The site on this target, a lipocalin-like domain-containing protein from Chryseobacterium, mixes aromatic rings and aliphatic side chains with hydroxyls and charged groups. A binder has to cover the greasy parts without burying polar groups that lack a partner. Every change in binding described here comes from computed structures and predictions, with nothing measured.

Target sequence: MKKLLFTVFTVLSFIGCSNHDDENTQTTSNPVTTQYFHPPTWIQGKWQKDGTSLYKFTNDDFYTIAGSIETSYKSILQQGASLGATSSVPETISETVYEFTIKSGSTNAEYKFKKINSTKIEWVNYPYASTVGAFYLTKQ

Starting nanobody: QVQLVESGGGLVQPGRSLRLSCAASGYNISLGFSAWYRQAPGKQRELVASILPSGYTYYADSVKGRFTISRDNGKNTVYLQMNSLKPEDTAVYYCNVGFYGYWGQGTQVTVSS

Backbone model:
Amino acid sequence: MKKLLFTVFTVLSFIGCSNHDDENTQTTSNPVTTQYFHPPTWIQGKWQKDGTSLYKFTNDDFYTIAGSIETSYKSILQQGASLGATSSVPETISETVYEFTIKSGSTNAEYKFKKINSTKIEWVNYPYASTVGAFYLTKQ
Amino acid sequence: QVQLVESGGGLVQPGRSLRLSCAASGYNISLGFSAWYRQAPGKQRELVASILPSGYTYYADSVKGRFTISRDNGKNTVYLQMNSLKPEDTAVYYCNVGFYGYWGQGTQVTVSS
């Protein structure tokens, strides 16, 4: 079962009028625990096809891999949020399916994976699957 | 505001080579899929080759061993090296990039004696 942790804190705002009066009522912000990704245990790890690493999942992150470079989407989305961007990652999670959409600005990147077995998954929406057939990844 | 400019097509004799280029602006090609499609007169557009950000490549059986897809991330450009060209390769070649399916205008390749 997916755990959504949502905590809201009110930020204390001092709009300082020099007129002198007592500290304003605190504007408390709940800390926004922005955990965008909740990958199920079965997809956690590093995944490759024909010796080429493509994706990595952790308990709270999704990476794309290009050679030795691993790009953390948690980090990208957190950096965007610190600059005022609004992002979300709606997810569908089950024992056999992990779907998510990275929504950030005008970007919508959809990913759908299906568990085949403990070391094999399908990238269901691989863009060219209708032409070349099902796209399978194996655990590294 | 994504723009793709294909170039490098032309009329060549069978057995010769061409290199197609697809220069992208408004989109960073290192972040998404890149592909070349082609469409011959009276036929449906077909996937020729693709490359993922990881470097993973696909080639249609009809071009495998003759064509090579590549990219230069510094120039934000996708290439298709086409060797040993045949009359059957005559088509308009289209670049396609990104999750949104951005397309270029196409470049004509004609292989004819």

Residues are numbered sequentially along each chain, not by an antibody scheme. The starting design is the first lead, and each candidate is made from the current lead and compared with it.

## Candidate 1: Phe33Asp and Gly101Tyr

Phe33Asp in CDR1 and Gly101Tyr in CDR3 together come out ahead in the prediction. Phe33 lies against the target's Pro127, whereas Asp33 meets its neighbor Tyr128 and hydrogen bonds to it. Tyr101 reaches target Leu5, where glycine has no steady partner. The pose shifts, bringing binder Phe99 onto target Trp123 and letting binder Tyr100 hydrogen bond to the Pro127 backbone. Neither mutation can be credited alone, and both are carried forward.

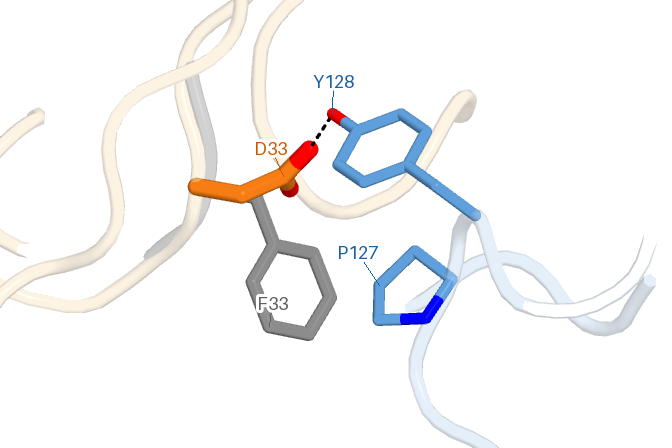
Phe33Asp beside target Pro127 and Tyr128, with the old binder laid onto the new pose; old side chains are gray, new ones orange and target residues blue. These views use one predicted model apiece and draw its polar contacts as dashes; some don't hold up in repeat predictions, and the text doesn't count them.

## Candidate 2: Gly26Ser

Gly26Ser, in CDR1, ranks about the same. Neither residue holds a contact with the target, so the added hydroxyl probably has little to do. Gly26 stays.

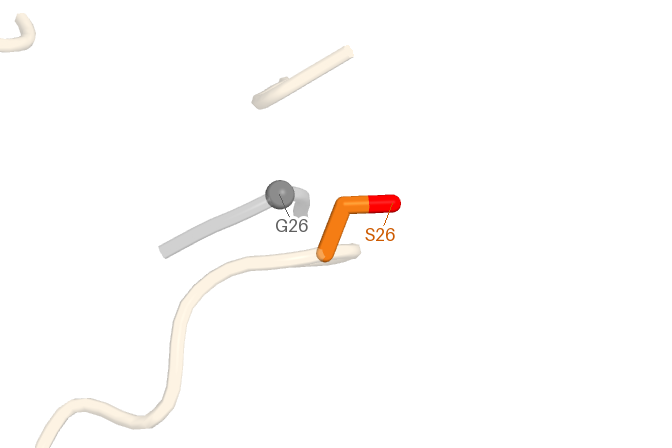
Gly26Ser, with no target residue close enough to draw.

## Candidate 3: Ala35Leu

The calculation strongly disfavors Ala35Leu in CDR1. The alanine methyl rests against target Tyr128, but with leucine the model cannot place the nanobody confidently. Leucine is hydrophobic enough for an aromatic face, so its bulk is the likely problem. The lead keeps Ala35.

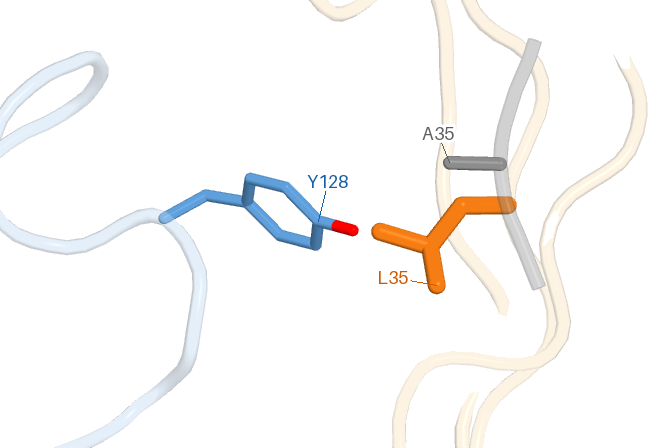
Ala35Leu beside target Tyr128.

## Candidate 4: Ser54Asp and Tyr102Arg

With Ser54Asp in CDR2 and Tyr102Arg in CDR3, the nanobody is far less likely to bind, by the model. Ser54 sits against Leu54 on a target strand, while Tyr102 only grazes target Thr7. The variant has no reliable pose. A carboxylate beside leucine could be costly to desolvate, but either mutation may be responsible, and both are dropped.

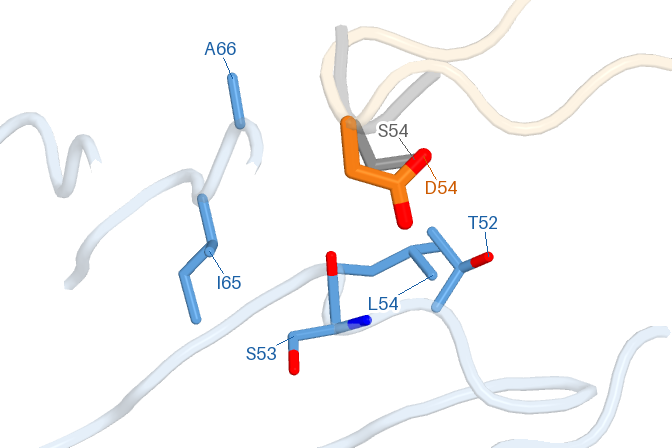
Ser54Asp near target Thr52, Ser53, Leu54, Ile65 and Ala66, with the variant laid onto the earlier pose.

## Candidate 5: Gly98Asp

Gly98Asp in CDR3 comes out roughly level in the prediction. Glycine brushes target Phe6, and aspartate brushes Lys3 instead. As the pose moves, binder Phe99 trades target Trp123 for Tyr128, Ala35 loses Tyr128, and binder Tyr56 loses its hydrogen bond to target Asp50. The rearrangement brings no net gain, and the current lead stands.

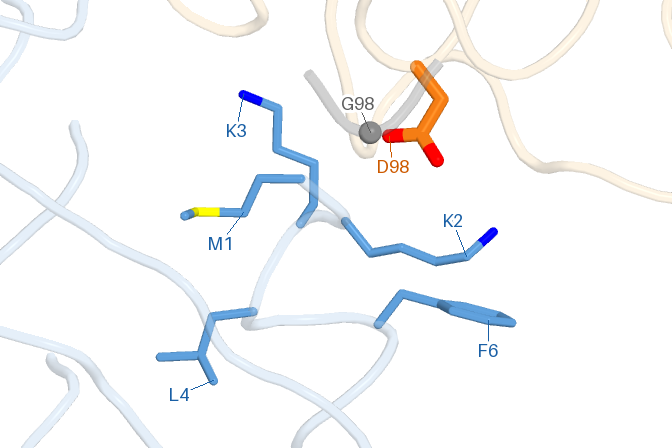
Gly98Asp near target Met1, Lys2, Lys3, Leu4 and Phe6.

## Candidate 6: Tyr58Lys

Tyr58Lys, in CDR2, is predicted to bind much more weakly. The tyrosine ring covers Val132 on a target helix, and with lysine no convincing complex emerges. A flexible, charged chain is probably a poor replacement for a flat ring on this nonpolar spot. Tyr58 is retained.

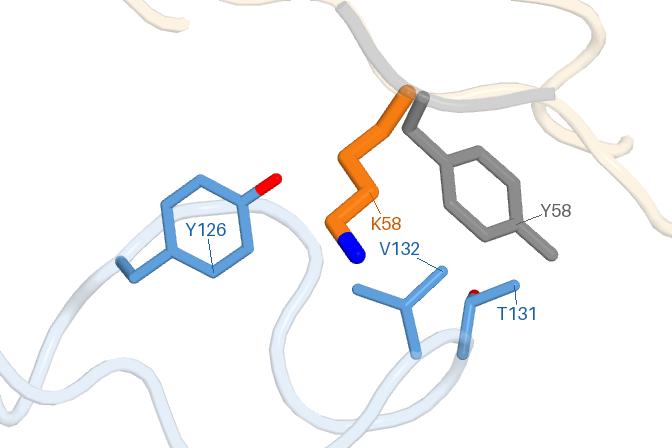
Tyr58Lys near target Tyr126, Thr131 and Val132.

## Candidate 7: Pro53Lys

Pro53Lys, also in CDR2, is predicted to bind much more tightly. Proline skims target Ile65 and Ala66, while the longer lysine lightly reaches Thr64, Ala66 and Tyr73. The pose shifts, settling framework Leu47 against target Thr131 and binder Leu52 against Tyr128. Meanwhile, the hydrogen bonds of Asp33 and Tyr100 disappear, as does the contact of Phe99 with Trp123.

Lysine's own contacts seem too light to explain the gain. Removing proline's backbone constraint may help CDR2 seat, with the amine lying toward the target's hydroxyls. This candidate becomes the current lead.

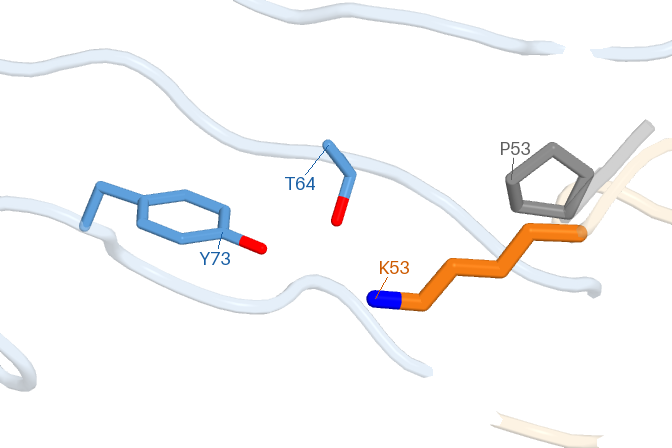
Pro53Lys near target Thr64 and Tyr73.

## Candidate 8: Asp33Met and Tyr101Asp

Pairing Asp33Met in CDR1 with Tyr101Asp in CDR3 ranks far worse. In the current lead, Asp33 only grazes target Pro127 and Tyr128, and Tyr101 has no lasting contact, yet replacing them leaves the pose uncertain. The contacts do not explain the loss or show which mutation causes it. Neither is kept.

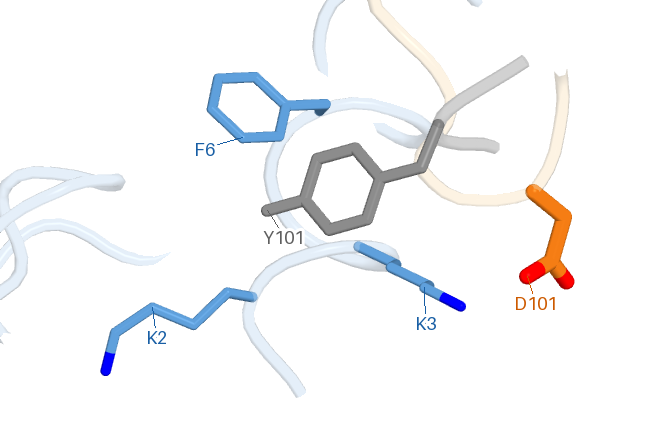
Tyr101Asp near target Lys2, Lys3 and Phe6, with the variant laid onto the earlier pose.

## Candidate 9: Phe99Leu

Phe99Leu in CDR3 is neither favored nor disfavored by the calculation. Phenylalanine has no steady partner in the current lead, while leucine nestles against target Pro127 and Tyr128. The chemistry matches, but an added contact need not improve a design. Phe99 remains.

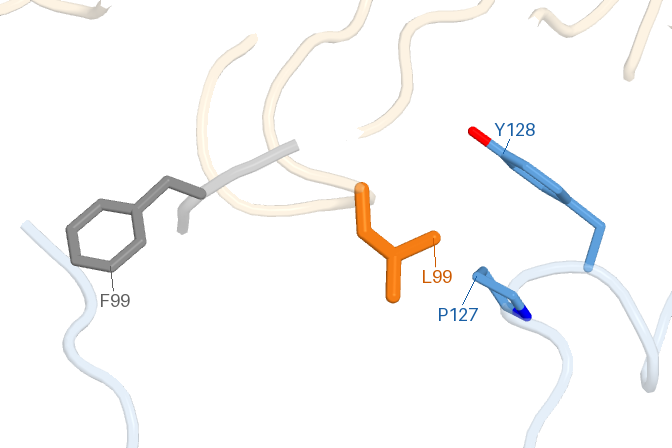
Phe99Leu beside target Pro127 and Tyr128, with the old binder laid onto the new pose.

## Candidate 10: Tyr101Ile

Tyr101Ile, in CDR3, comes out far behind in the prediction. Neither side chain touches the target consistently, so the contacts offer no explanation. Tyrosine may support the shape of the loop, though that is only an inference. The lead keeps Tyr101.

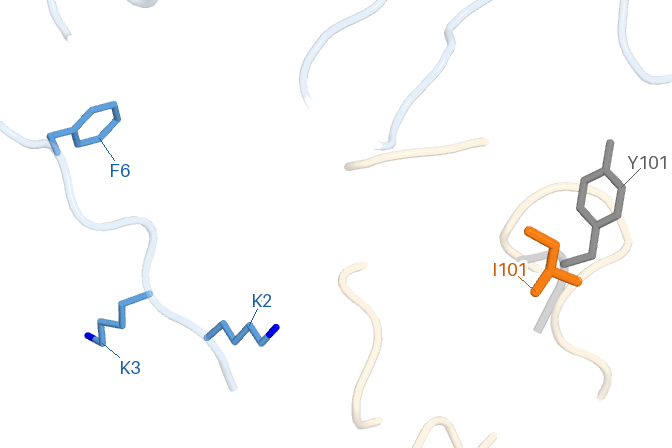
Tyr101Ile near target Lys2, Lys3 and Phe6.

## Candidate 11: Ser54Pro

By the model, Ser54Pro makes the nanobody much less likely to bind. Serine in CDR2 fits against the target's Leu54, whereas the proline variant finds no dependable placement. Proline removes both a hydroxyl and a backbone NH, and it restricts the turn. Since the candidate carrying aspartate here also falls behind, this spot may need a small, uncharged, adaptable residue. Ser54 stays.

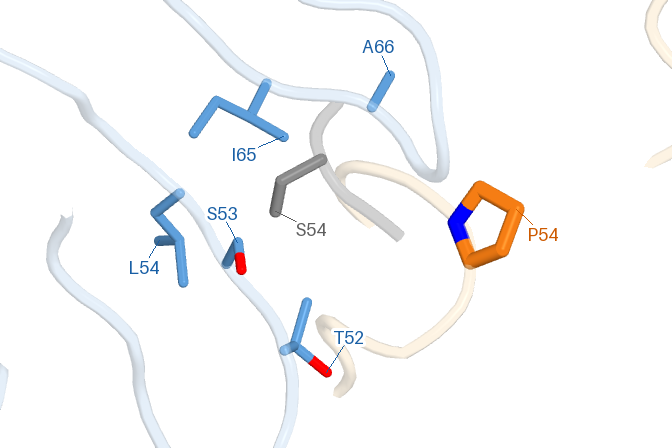
Ser54Pro near target Thr52, Ser53, Leu54, Ile65 and Ala66, with the variant laid onto the earlier pose.

## Candidate 12: Tyr58Phe and Tyr101Glu

The combination of Tyr58Phe in CDR2 and Tyr101Glu in CDR3 ranks worse. Phe58 still covers target Val132, so that contact does not need the hydroxyl. Glu101, like tyrosine, has no steady partner. The earlier sensitivity of position 101 makes it a suspect, but the two effects cannot be separated. Both tyrosines are retained.

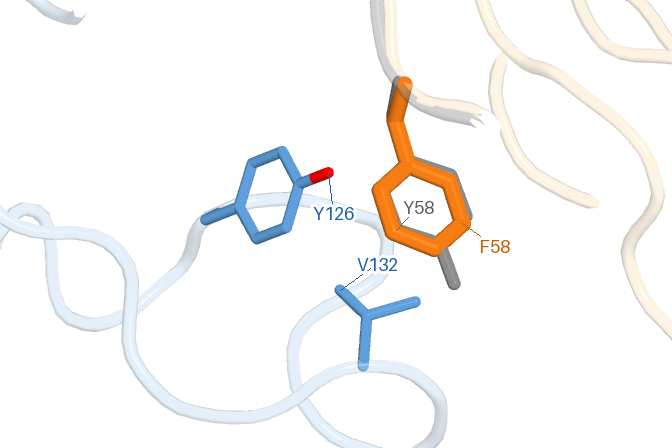
Tyr58Phe near target Tyr126 and Val132.

## Candidate 13: Gly98Pro

The calculation favors Gly98Pro in CDR3. Glycine makes no lasting contact in the current lead, but proline lies against the target's Pro127 and Tyr128, and binder Lys53 gains a hydrogen bond to target Thr64. Proline rings pack well on aromatic faces and stiffen loops, benefits that the aspartate tried here on an earlier lead would probably not provide. Pro98 is carried forward.

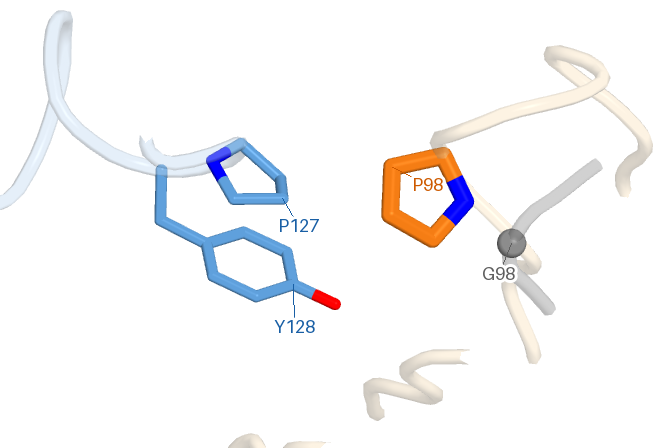
Gly98Pro beside target Pro127 and Tyr128, with the old binder laid onto the new pose.

## Candidate 14: Ser50Gln

Ser50Gln in CDR2 is strongly disfavored by the calculation. Serine sits against target Tyr128, and with glutamine the model settles on no trustworthy pose. The longer side chain probably crowds the ring or buries an unpaired amide. The current lead is unchanged.

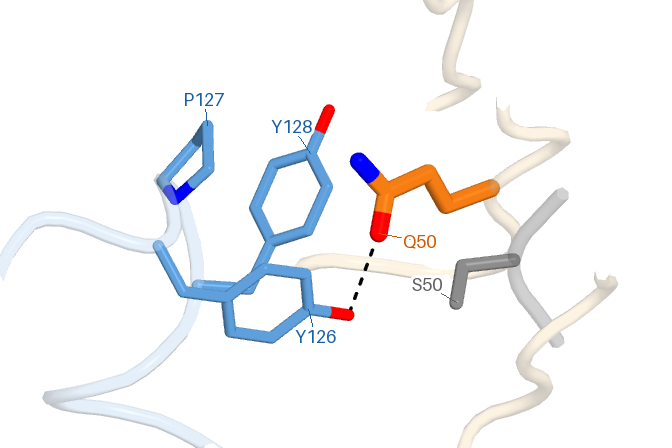
Ser50Gln near target Tyr126, Pro127 and Tyr128.

## Candidate 15: Ala35Ser

Far weaker binding is predicted for Ala35Ser in CDR1. Alanine touches target Tyr128, while the serine variant cannot be placed with confidence. Serine is barely larger, so polarity is the likelier cause. Taken with the leucine result, this suggests that the position must be both small and nonpolar. Ala35 is kept.

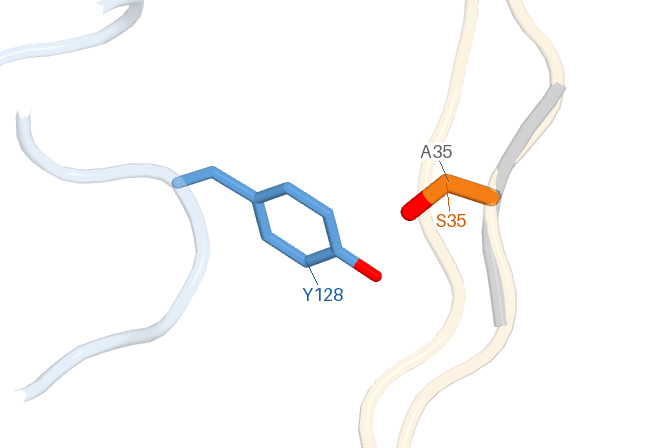
Ala35Ser beside target Tyr128, with the variant laid onto the earlier pose.

## Candidate 16: Lys53Pro

Lys53Pro, which restores the original CDR2 residue, ranks much worse. Lysine hydrogen bonds to target Thr64 and Tyr73, whereas proline has no donor and merely skims Ile65 and Ala66. The pose shifts, and binder Leu52 loses target Phe135. This agrees with the forward mutation and suggests that position 53 both makes polar contacts and helps seat its neighbor. Lys53 stays.

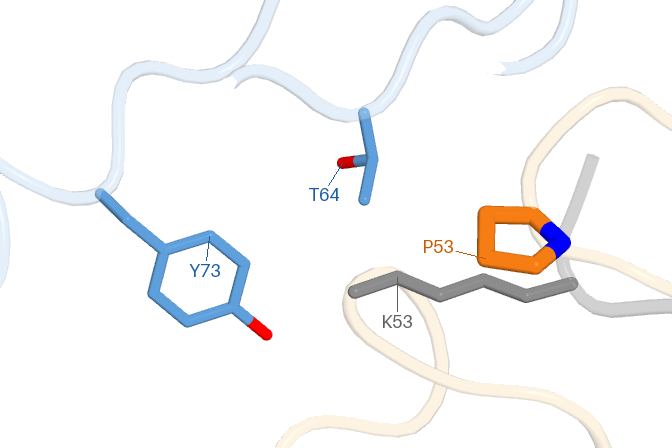
Lys53Pro near target Thr64 and Tyr73.

## The final design

Candidate 13 is the best overall, carrying Phe33Asp, Pro53Lys, Gly98Pro and Gly101Tyr. It ranks far better than the starting nanobody, and its predicted interface is confident.

Final sequence: QVQLVESGGGLVQPGRSLRLSCAASGYNISLGDSAWYRQAPGKQRELVASILKSGYTYYADSVKGRFTISRDNGKNTVYLQMNSLKPEDTAVYYCNVPFYYYWGQGTQVTVSS

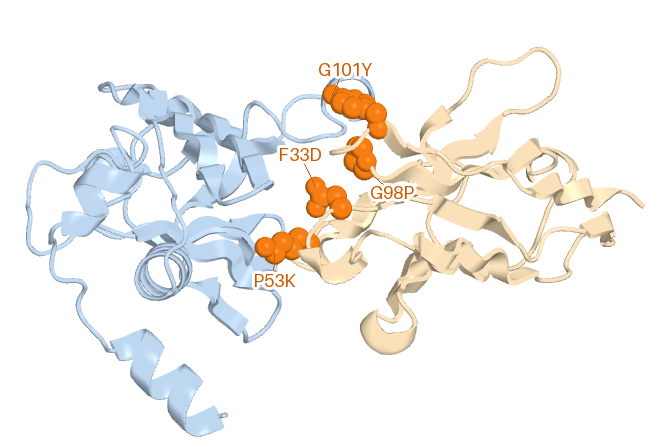
The whole final complex, with the target pale blue, the binder pale orange and side chains that differ from the start as orange spheres.

## What the target wants

The predictions favor a close fit around the target's Tyr128, which is surrounded by binder Ala35, Leu47, Ser50, Leu52 and Pro98. They favor a small nonpolar residue at 35, a short side chain at 50 and a proline ring at 98.

CDR2 carries most of the remaining interface. The calculation prefers Lys53 reaching the hydroxyls of target Thr64 and Tyr73, serine at 54 against target Leu54, and an aromatic ring at 58 over Val132. Binder Leu52 also lies on target Trp123, Tyr126 and Phe135, while binder Tyr56 meets Lys49, Thr52 and Phe135 and hydrogen bonds to Asp50. Positions 47, 52 and 56 are never mutated, so their preferences are untested.

The predictions argue against extra bulk at 35 or 50, polarity at 35, proline at 53 or 54, and lysine at 58. They also favor keeping Tyr101, even though it has no steady contact with the target.